# Design review: a nanobody against bacterial dimethylargininase

The surface of bacterial dimethylargininase covered by this nanobody consists mainly of a helix, an adjacent strand and the loops around them. Its center is rich in leucine, with several aspartates along the border.

Target sequence: MPTALLRPVSPRMAECELTHFERQPIDVALAEKQHQDYEDALRYLGCEIVHAPALPDFPDSVFVEDCAVVLDEIAIITLPGADSRKGEIDSVATVLEKYRPLHRIEAPGVLDGGDVLRLGKKIFVGLSSRSNAEAVRQMQNVLKPFDYEVIGVHLTGCLHLKSAVTQVSIDTLLLNSEWVDANLFSNYKIIETHSDEPGAANALLLGDTVIFPLDFPQTALRLLEAGMDIYLVDNSEVIKAEGGVTCCSVVF

Starting nanobody: QVQLVESGGGLVQAGGSLRLSCAASGFTISDYTNYWYRQAPGKEREWVAAIVFEDGSTRYADSVKGRFTISRDNAKNTVYLQMNSLKPEDTAVYYCNVMSRLVRSRKGLYWGQGTQVTVSA

Predicted starting complex, target first:
Amino acid sequence: MPTALLRPVSPRMAECELTHFERQPIDVALAEKQHQDYEDALRYLGCEIVHAPALPDFPDSVFVEDCAVVLDEIAIITLPGADSRKGEIDSVATVLEKYRPLHRIEAPGVLDGGDVLRLGKKIFVGLSSRSNAEAVRQMQNVLKPFDYEVIGVHLTGCLHLKSAVTQVSIDTLLLNSEWVDANLFSNYKIIETHSDEPGAANALLLGDTVIFPLDFPQTALRLLEAGMDIYLVDNSEVIKAEGGVTCCSVVF
Amino acid sequence: QVQLVESGGGLVQAGGSLRLSCAASGFTISDYTNYWYRQAPGKEREWVAAIVFEDGSTRYADSVKGRFTISRDNAKNTVYLQMNSLKPEDTAVYYCNVMSRLVRSRKGLYWGQGTQVTVSA
Repeated sequence: MPTALLRPVSPRMAECELTHFERQPIDVALAEKQHQDYEDALRYLGCEIVHAPALPDFPDSVFVEDCAVVLDEIAIITLPGADSRKGEIDSVATVLEKYRPLHRIEAPGVLDGGDVLRLGKKIFVGLSSRSNAEAVRQMQNVLKPFDYEVIGVHLTGCLHLKSAVTQVSIDTLLLNSEWVDANLFSNYKIIETHSDEPGAANALLLGDTVIFPLDFPQTALRLLEAGMDIYLVDNSEVIKAEGGVTCCSVVF
Repeated sequence: QVQLVESGGGLVQAGGSLRLSCAASGFTISDYTNYWYRQAPGKEREWVAAIVFEDGSTRYADSVKGRFTISRDNAKNTVYLQMNSLKPEDTAVYYCNVMSRLVRSRKGLYWGQGTQVTVSA
């Protein structure tokens, strides 16, 4: 039974960090309802739910994915690239130490978990202002005994690696090839995001089912035609905050 | 039996209007997100509009925004697409579709037979 770690939506979510989007009004009450529906989706699909304590003074605190990378053998506690988010990690670490030995990324390494894509024993890390080569080096050192290969990758046009590519089945990735080099993943089948939906690459695979935003119906159709089962969620307020479906949980 | 039946297509001059209907039987249309798609010959099926079951909010493709309006009549178990200011580029077979929260690919999607819209210059 997988476990999903979540954190409540901050009442200050409208003050979230933005890099690529124009700021739009965020309806926090709607974001809270949508977050509950997302938690219900995870529970329906077989997750045991655990919560980190609310951090109402941290606008981005709902995005727990950025705080940790949880593997079979160890949990890596990140050091977020944005200074405003560095206070979010300790409460996540307290929950996760019950499940895994911990390793913390240390300065001058910075790492956001949204940049970390695990494909079996290969771990791809998006290189950006939020995640740097020093964090990759630290990950390589701690994960080498477990036979992981950690690979830094170049991104363009997006916030995190998982904005550009996620896994949608054992052998298939969903990606935006304008944001990441698809040739890095030559041993996978590739589903391209629809050109009208460049932000649709963030999907959450849980067992055989892909949790997916309802706002990307062109890309959803491609997933279905390729044989994927999908669970649709409305995360429109999270999308305004440059978030996606993987961003709001840590599943392990 | 679950069925979706599209109607209201036809031949219209550019600048004209049509109203498409999608009548559902065998299920309650308001329990689903309702979609309109279209497909021109030799092209991939393209999304046009949606009305979300949870809050009834509407979403539109950029190519039709301001010209097309999706709506539904729960008493008639029917979804509509009002198409105004039609252009030759809108020529396609229009299909309605519904999606629940969980969509099983092996059970297929509920598609109607489609209704042809042809917009002459």

Residues are numbered sequentially along each chain, without an antibody numbering scheme. All structures and effects on binding described here are computed, and none is measured.

In the starting design, the binder's framework residues Y37, W47 and W111 cover the target helix at P217, Q218 and L221. CDR3 runs beside the target strand, where the backbones of binder R101 and V103 hydrogen bond with those of target L232 and I230. At the border, binder R59 forms salt bridges with target D215 and D234, and binder R104 with target D229. Each round applies one or more substitutions to the running best, initially this design.

## Round 1: R104I

Modeling suggests that, upon R104I, the binder loses affinity for the target. In CDR3, R104 lies against target D229 and pairs with its charge. The isoleucine instead contacts target L224 and L232 and makes a backbone hydrogen bond with I230. These new contacts apparently do not make up for the salt bridge, and R104 stays.

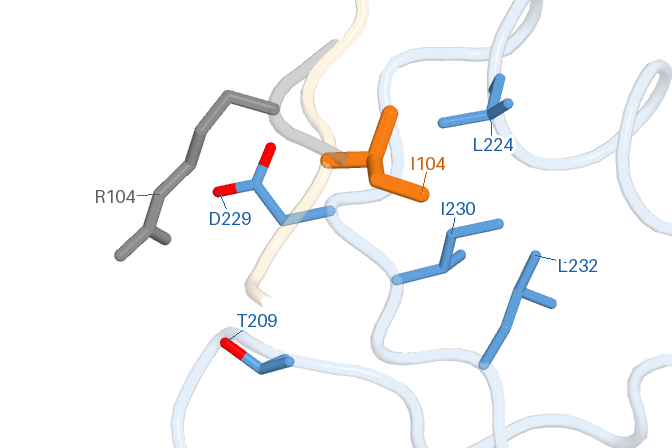
R104I near target D229, L224 and L232, with the old side chain in gray, the new one in orange and target residues in blue. The close-ups each come from a single predicted structure, whose polar contacts are dashed; the text follows the consensus of the predictions, so the two can differ.

## Round 2: V103R

Applied to this binder, V103R is predicted to be highly detrimental to binding. The arginine keeps this CDR3 position's backbone hydrogen bond with target I230 and its contact with L224, but no longer packs against I230. A long, charged side chain is probably a poor match for a nonpolar spot that accommodates the compact, strand-favoring valine.

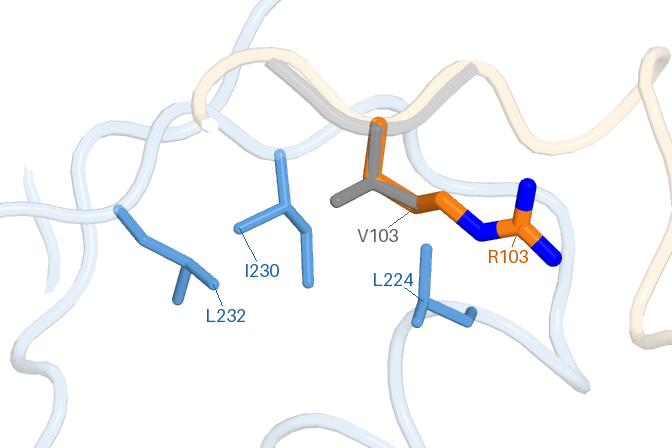
V103R beside target L224, I230 and L232.

## Round 3: R59G/S105D/R106V

With R59G/S105D/R106V, predicted binding deteriorates sharply relative to the running best. Before the change, R59 in CDR2 pairs with target D215 and D234. In CDR3, S105 contacts target L224 and hydrogen bonds with G227 and D229, while binder R106 only grazes D229.

The variant cannot be placed reliably on the target, so its contacts are unknown. Removing arginines and adding an aspartate plausibly works against an acidic border, but no single substitution can be blamed.

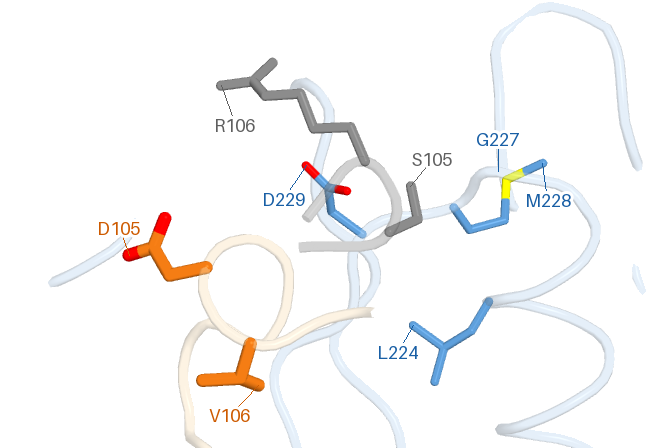
S105D and R106V near target L224, G227 and D229, with the variant superimposed on the earlier design's pose.

## Round 4: S100L/V103Y/R104F

Modeling suggests that the binder loses much of its affinity upon S100L/V103Y/R104F. Position 100 of CDR3 only brushes target L232, as either serine or leucine. Y103 gives up the valine's packing and its backbone bond to target I230, merely skimming Y44, D229 and I230. F104 has faint contact with target D229 and no salt bridge. The bulky rings may keep CDR3 from lying along the strand, though their effects are not separated.

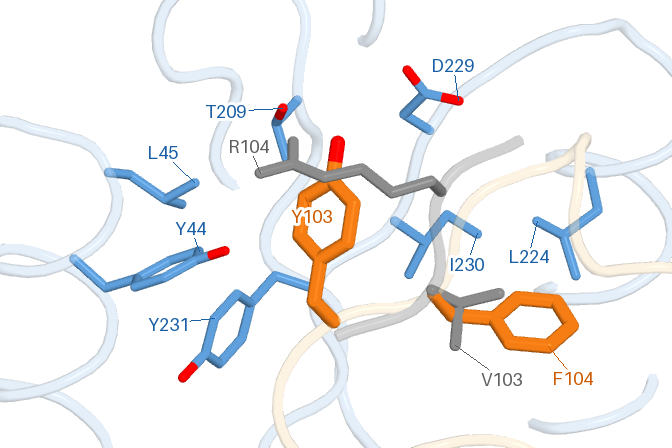
V103Y and R104F near target Y44, L224, D229 and I230, with the old binder superimposed on the new pose.

## Round 5: R101G/V103N/S105E

Applied to CDR3, R101G/V103N/S105E is predicted to be very harmful to binding. The backbone bonds to target L232 and I230 disappear, leaving G101 and N103 with only glancing contacts, and E105 keeps none of the serine's interactions. The binder shifts, bringing its Y35 onto target L232 and its M99 onto target A220, while its R104 loses the salt bridge to D229. Loss of the strand pairing is a likely cause, and the starting design remains the running best.

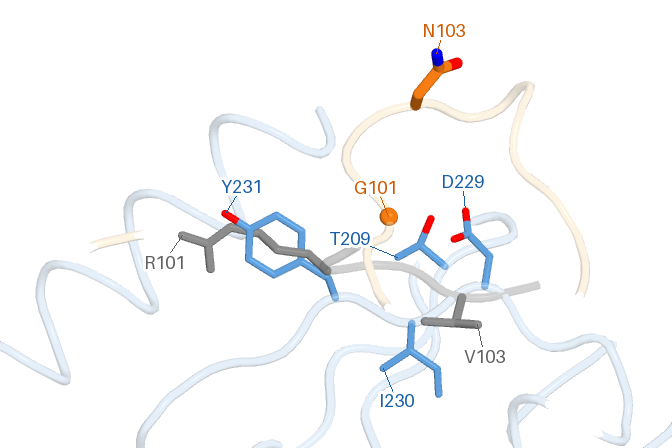
R101G and V103N near target D229, I230 and Y231, with the old binder overlaid on the new pose.

## Round 6: Y35L

For Y35L, predicted binding is essentially unchanged relative to the running best. The CDR1 tyrosine rests on target P217, whereas the shorter leucine finds no stable partner. Binder V52 also leaves target L214, and binder E44 gains packing against target R222. The ring's contact seems dispensable or compensated in this setting. With no clear gain, the substitution is not carried forward.

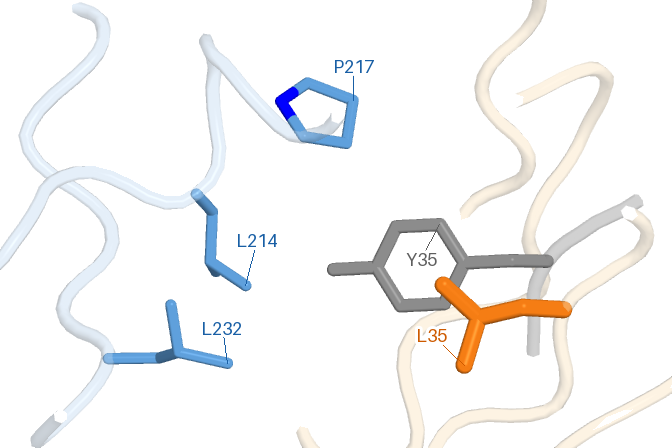
Y35L with target L214, P217 and L232.

## Round 7: I29L

Modeling suggests that, upon I29L, the binder gains affinity for the target. Neither side chain at this CDR1 position makes lasting contact with the target. The differences appear in CDR3, where R104 gains a hydrogen bond to target T209, and S105 loses its contacts with target G227 and its side-chain bond to D229. The leucine may alter how the binder's loops settle, but the contacts do not clearly explain the gain. I29L enters the running best.

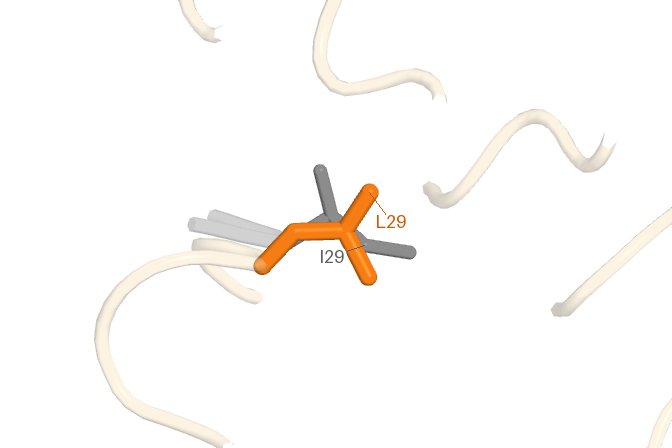
I29L, with no target residue close enough to be drawn.

## Round 8: S105R

Applied to the I29L binder, S105R is predicted to be neutral for binding. This CDR3 position now bonds to target D229 through its backbone, which arginine can do as well as serine. Binder L109 loses contact with target L224, and the bond from binder R104 to target T209 also goes, suggesting that it contributes little. The running best keeps its serine.

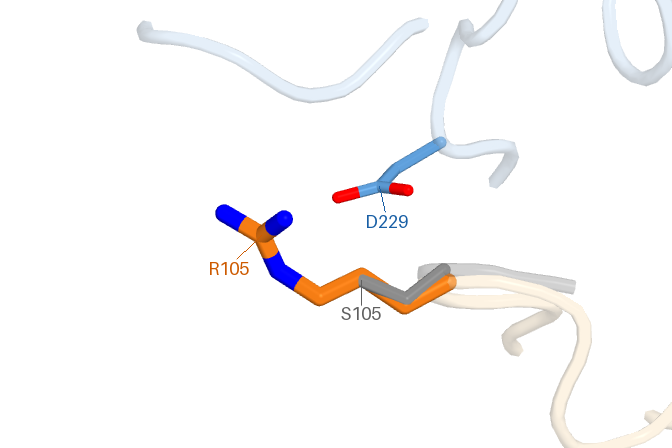
S105R beside target D229.

## Round 9: G56D

With G56D, modeled binding deteriorates relative to the running best. Neither residue at this CDR2 position engages the target steadily. Elsewhere, binder Y35, V52 and M99 lose their packing on target P217, L214 and L221, respectively, while binder R45 and S105 gain contacts. The effect looks indirect: glycine permits backbone shapes that other residues adopt less readily, and replacing it may disturb the loop.

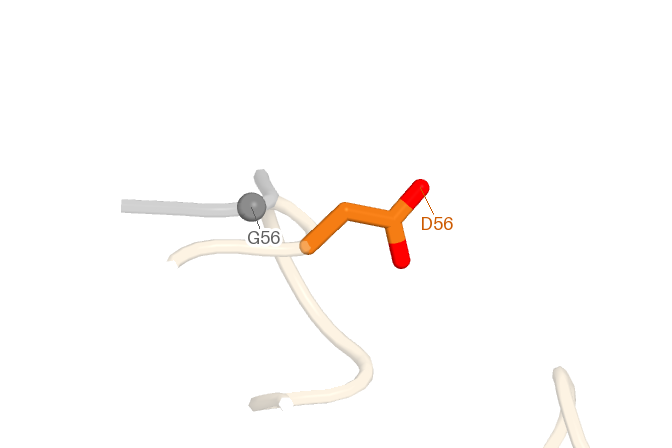
G56D, with no target residue within drawing distance.

## Round 10: S57F/L102I/R104L

Modeling suggests a large loss of affinity upon S57F/L102I/R104L. In CDR2, S57 only grazes target D234, whereas F57 reaches target L30. In CDR3, I102 keeps the leucine's contact with target Y231 and adds Y44. L104 still lies against target D229, but lacks the salt bridge and the hydrogen bond to T209.

Binder D55 gains a salt bridge with target K33, while binder M99 and R101 lose packing on target L224 and Y231. The result agrees with round 1 in suggesting that the charge of R104 matters, although the other substitutions may contribute.

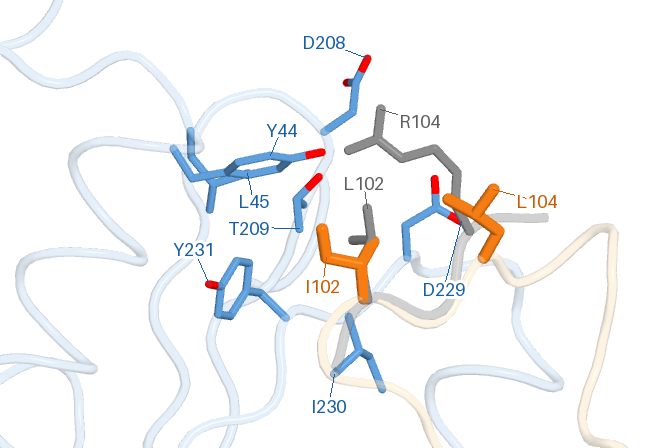
L102I and R104L among target Y44, T209, D229 and Y231.

## Round 11: R101G

Applied on its own, R101G is predicted to be detrimental to binding. Glycine preserves the CDR3 backbone bond to target L232 but has no side chain to lay against Y231. Binder M99 also loses contact with target L221 and L224, although binder R45, V103 and S105 gain packing. The arginine probably helps by covering the tyrosine, by keeping the loop less flexible than glycine does, or both.

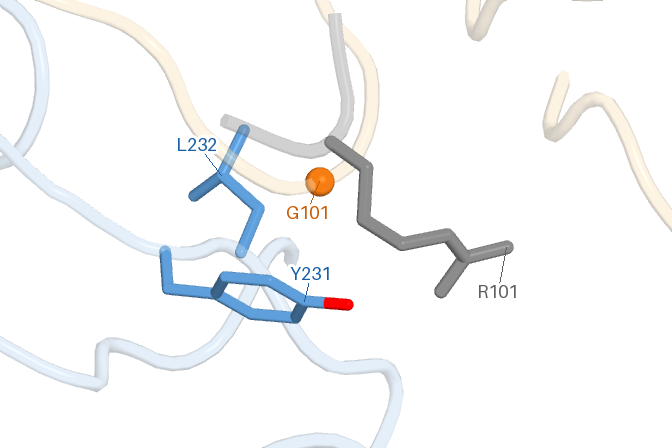
R101G beside target Y231 and L232.

## Round 12: R101E/V103I/S105P

For R101E/V103I/S105P, predicted binding falls far below that of the running best. The binder changes position, and these CDR3 residues lose their backbone bonds to target L232, I230 and D229. E101 ends up near the like-charged target D229, while I103 and P105 have no consistent contact. Charge repulsion and proline's lack of a backbone hydrogen bond donor could both contribute. The conservative V103I cannot be judged separately.

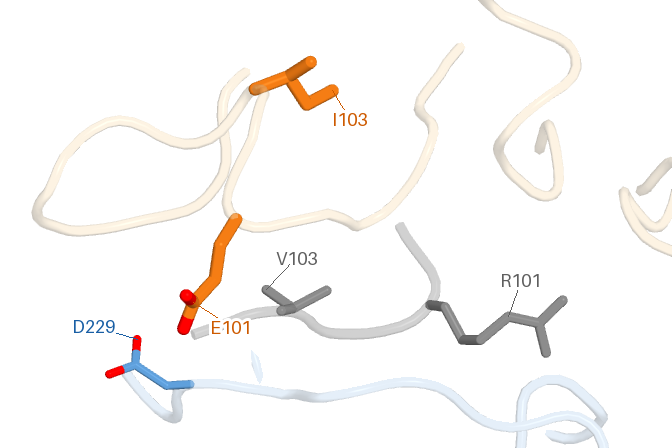
R101E and V103I near target D229, with the old binder superimposed on the new pose.

## Round 13: V52P/S105R/K107E

Modeling suggests that, upon V52P/S105R/K107E, the binder gains affinity. In CDR2, P52 packs against target L214 as the valine does. In CDR3, R105 gives up the backbone bond to target D229, and position 107 has no steady partner before or after.

Around them, binder T33 gains contact with target L214, binder E54 forms a salt bridge with target K33, and binder D55 is no longer close to the like-charged target D234. Binder M99 and R101 lose packing on target L224 and Y231. Proline may hold CDR2 in a more complementary shape, but only S105R has been tried alone, with neutral effect, so the credit belongs to the set. All three substitutions are carried forward.

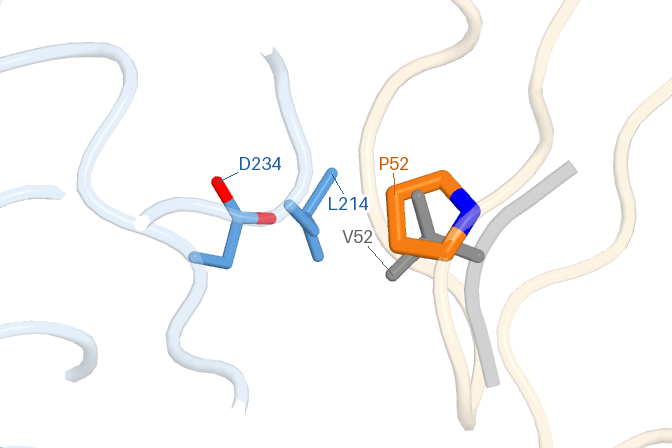
V52P with target L214 and D234.

## Round 14: R59G/R104H/R105E

Applied to this binder, R59G/R104H/R105E is predicted to be strongly detrimental to binding. G59 in CDR2 loses the salt bridges to target D215 and D234. In CDR3, H104 still packs against target D229 but offers a hydrogen bond in place of the salt bridge, and E105 regains a backbone bond to that aspartate. Binder M99, R101 and L102 recover packing, while binder Y35 loses a hydrogen bond to target L214. As in round 3, stripping positive charge from a binder that faces aspartates is the likely cost, and the set is not kept.

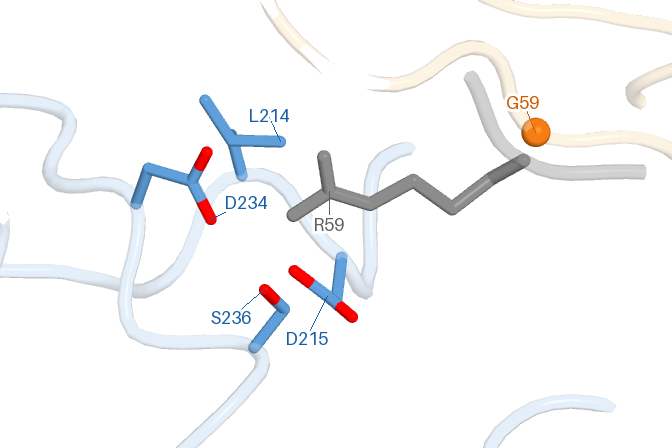
R59G near target L214, D215, D234 and S236.

## The final design: I29L/V52P/S105R/K107E

The best design overall comes from round 13 and is predicted to bind far better than the starting nanobody, with a confidently modeled interface.

Final sequence: QVQLVESGGGLVQAGGSLRLSCAASGFTLSDYTNYWYRQAPGKEREWVAAIPFEDGSTRYADSVKGRFTISRDNAKNTVYLQMNSLKPEDTAVYYCNVMSRLVRRREGLYWGQGTQVTVSA

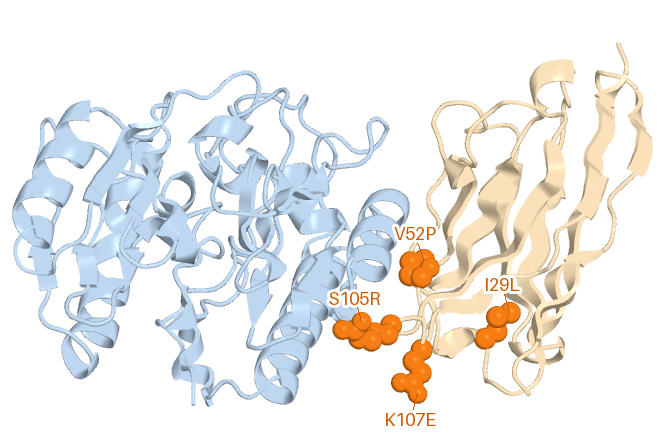
The whole final complex, with the target in pale blue, the binder in pale orange and side chains that differ from the start as orange spheres.

## What this target wants from a binder

The predictions favor a CDR3 that pairs with the target strand, joining binder positions 101 and 103 to target L232 and I230 through the backbone. Compact, nonpolar valine is preferred to arginine at 103, and arginine to glycine at 101. Every combination that breaks this pairing is predicted to bind far worse.

The target's nonpolar center is covered by aromatic and aliphatic side chains. In the final model, binder Y37, M99, L109 and W111 meet target L221, binder Y35 and W47 meet P217, and binder T33, P52 and F53 meet L214. Most of these positions are untested, though 35 tolerates leucine.

At the border, the predictions favor complementary charge: arginine at binder 104 for target D229 and, on evidence from combined substitutions only, arginine at 59 for D215 and D234. They argue against hydrophobic replacements at 104, aspartate at 56, and combinations that put acidic residues at 101 or 105, although the best design accommodates glutamate at 107. They also favor leucine at binder 29, so conservative substitutions away from the contact surface deserve attention as long as the strand pairing and the salt bridges of R59 and R104 stay intact.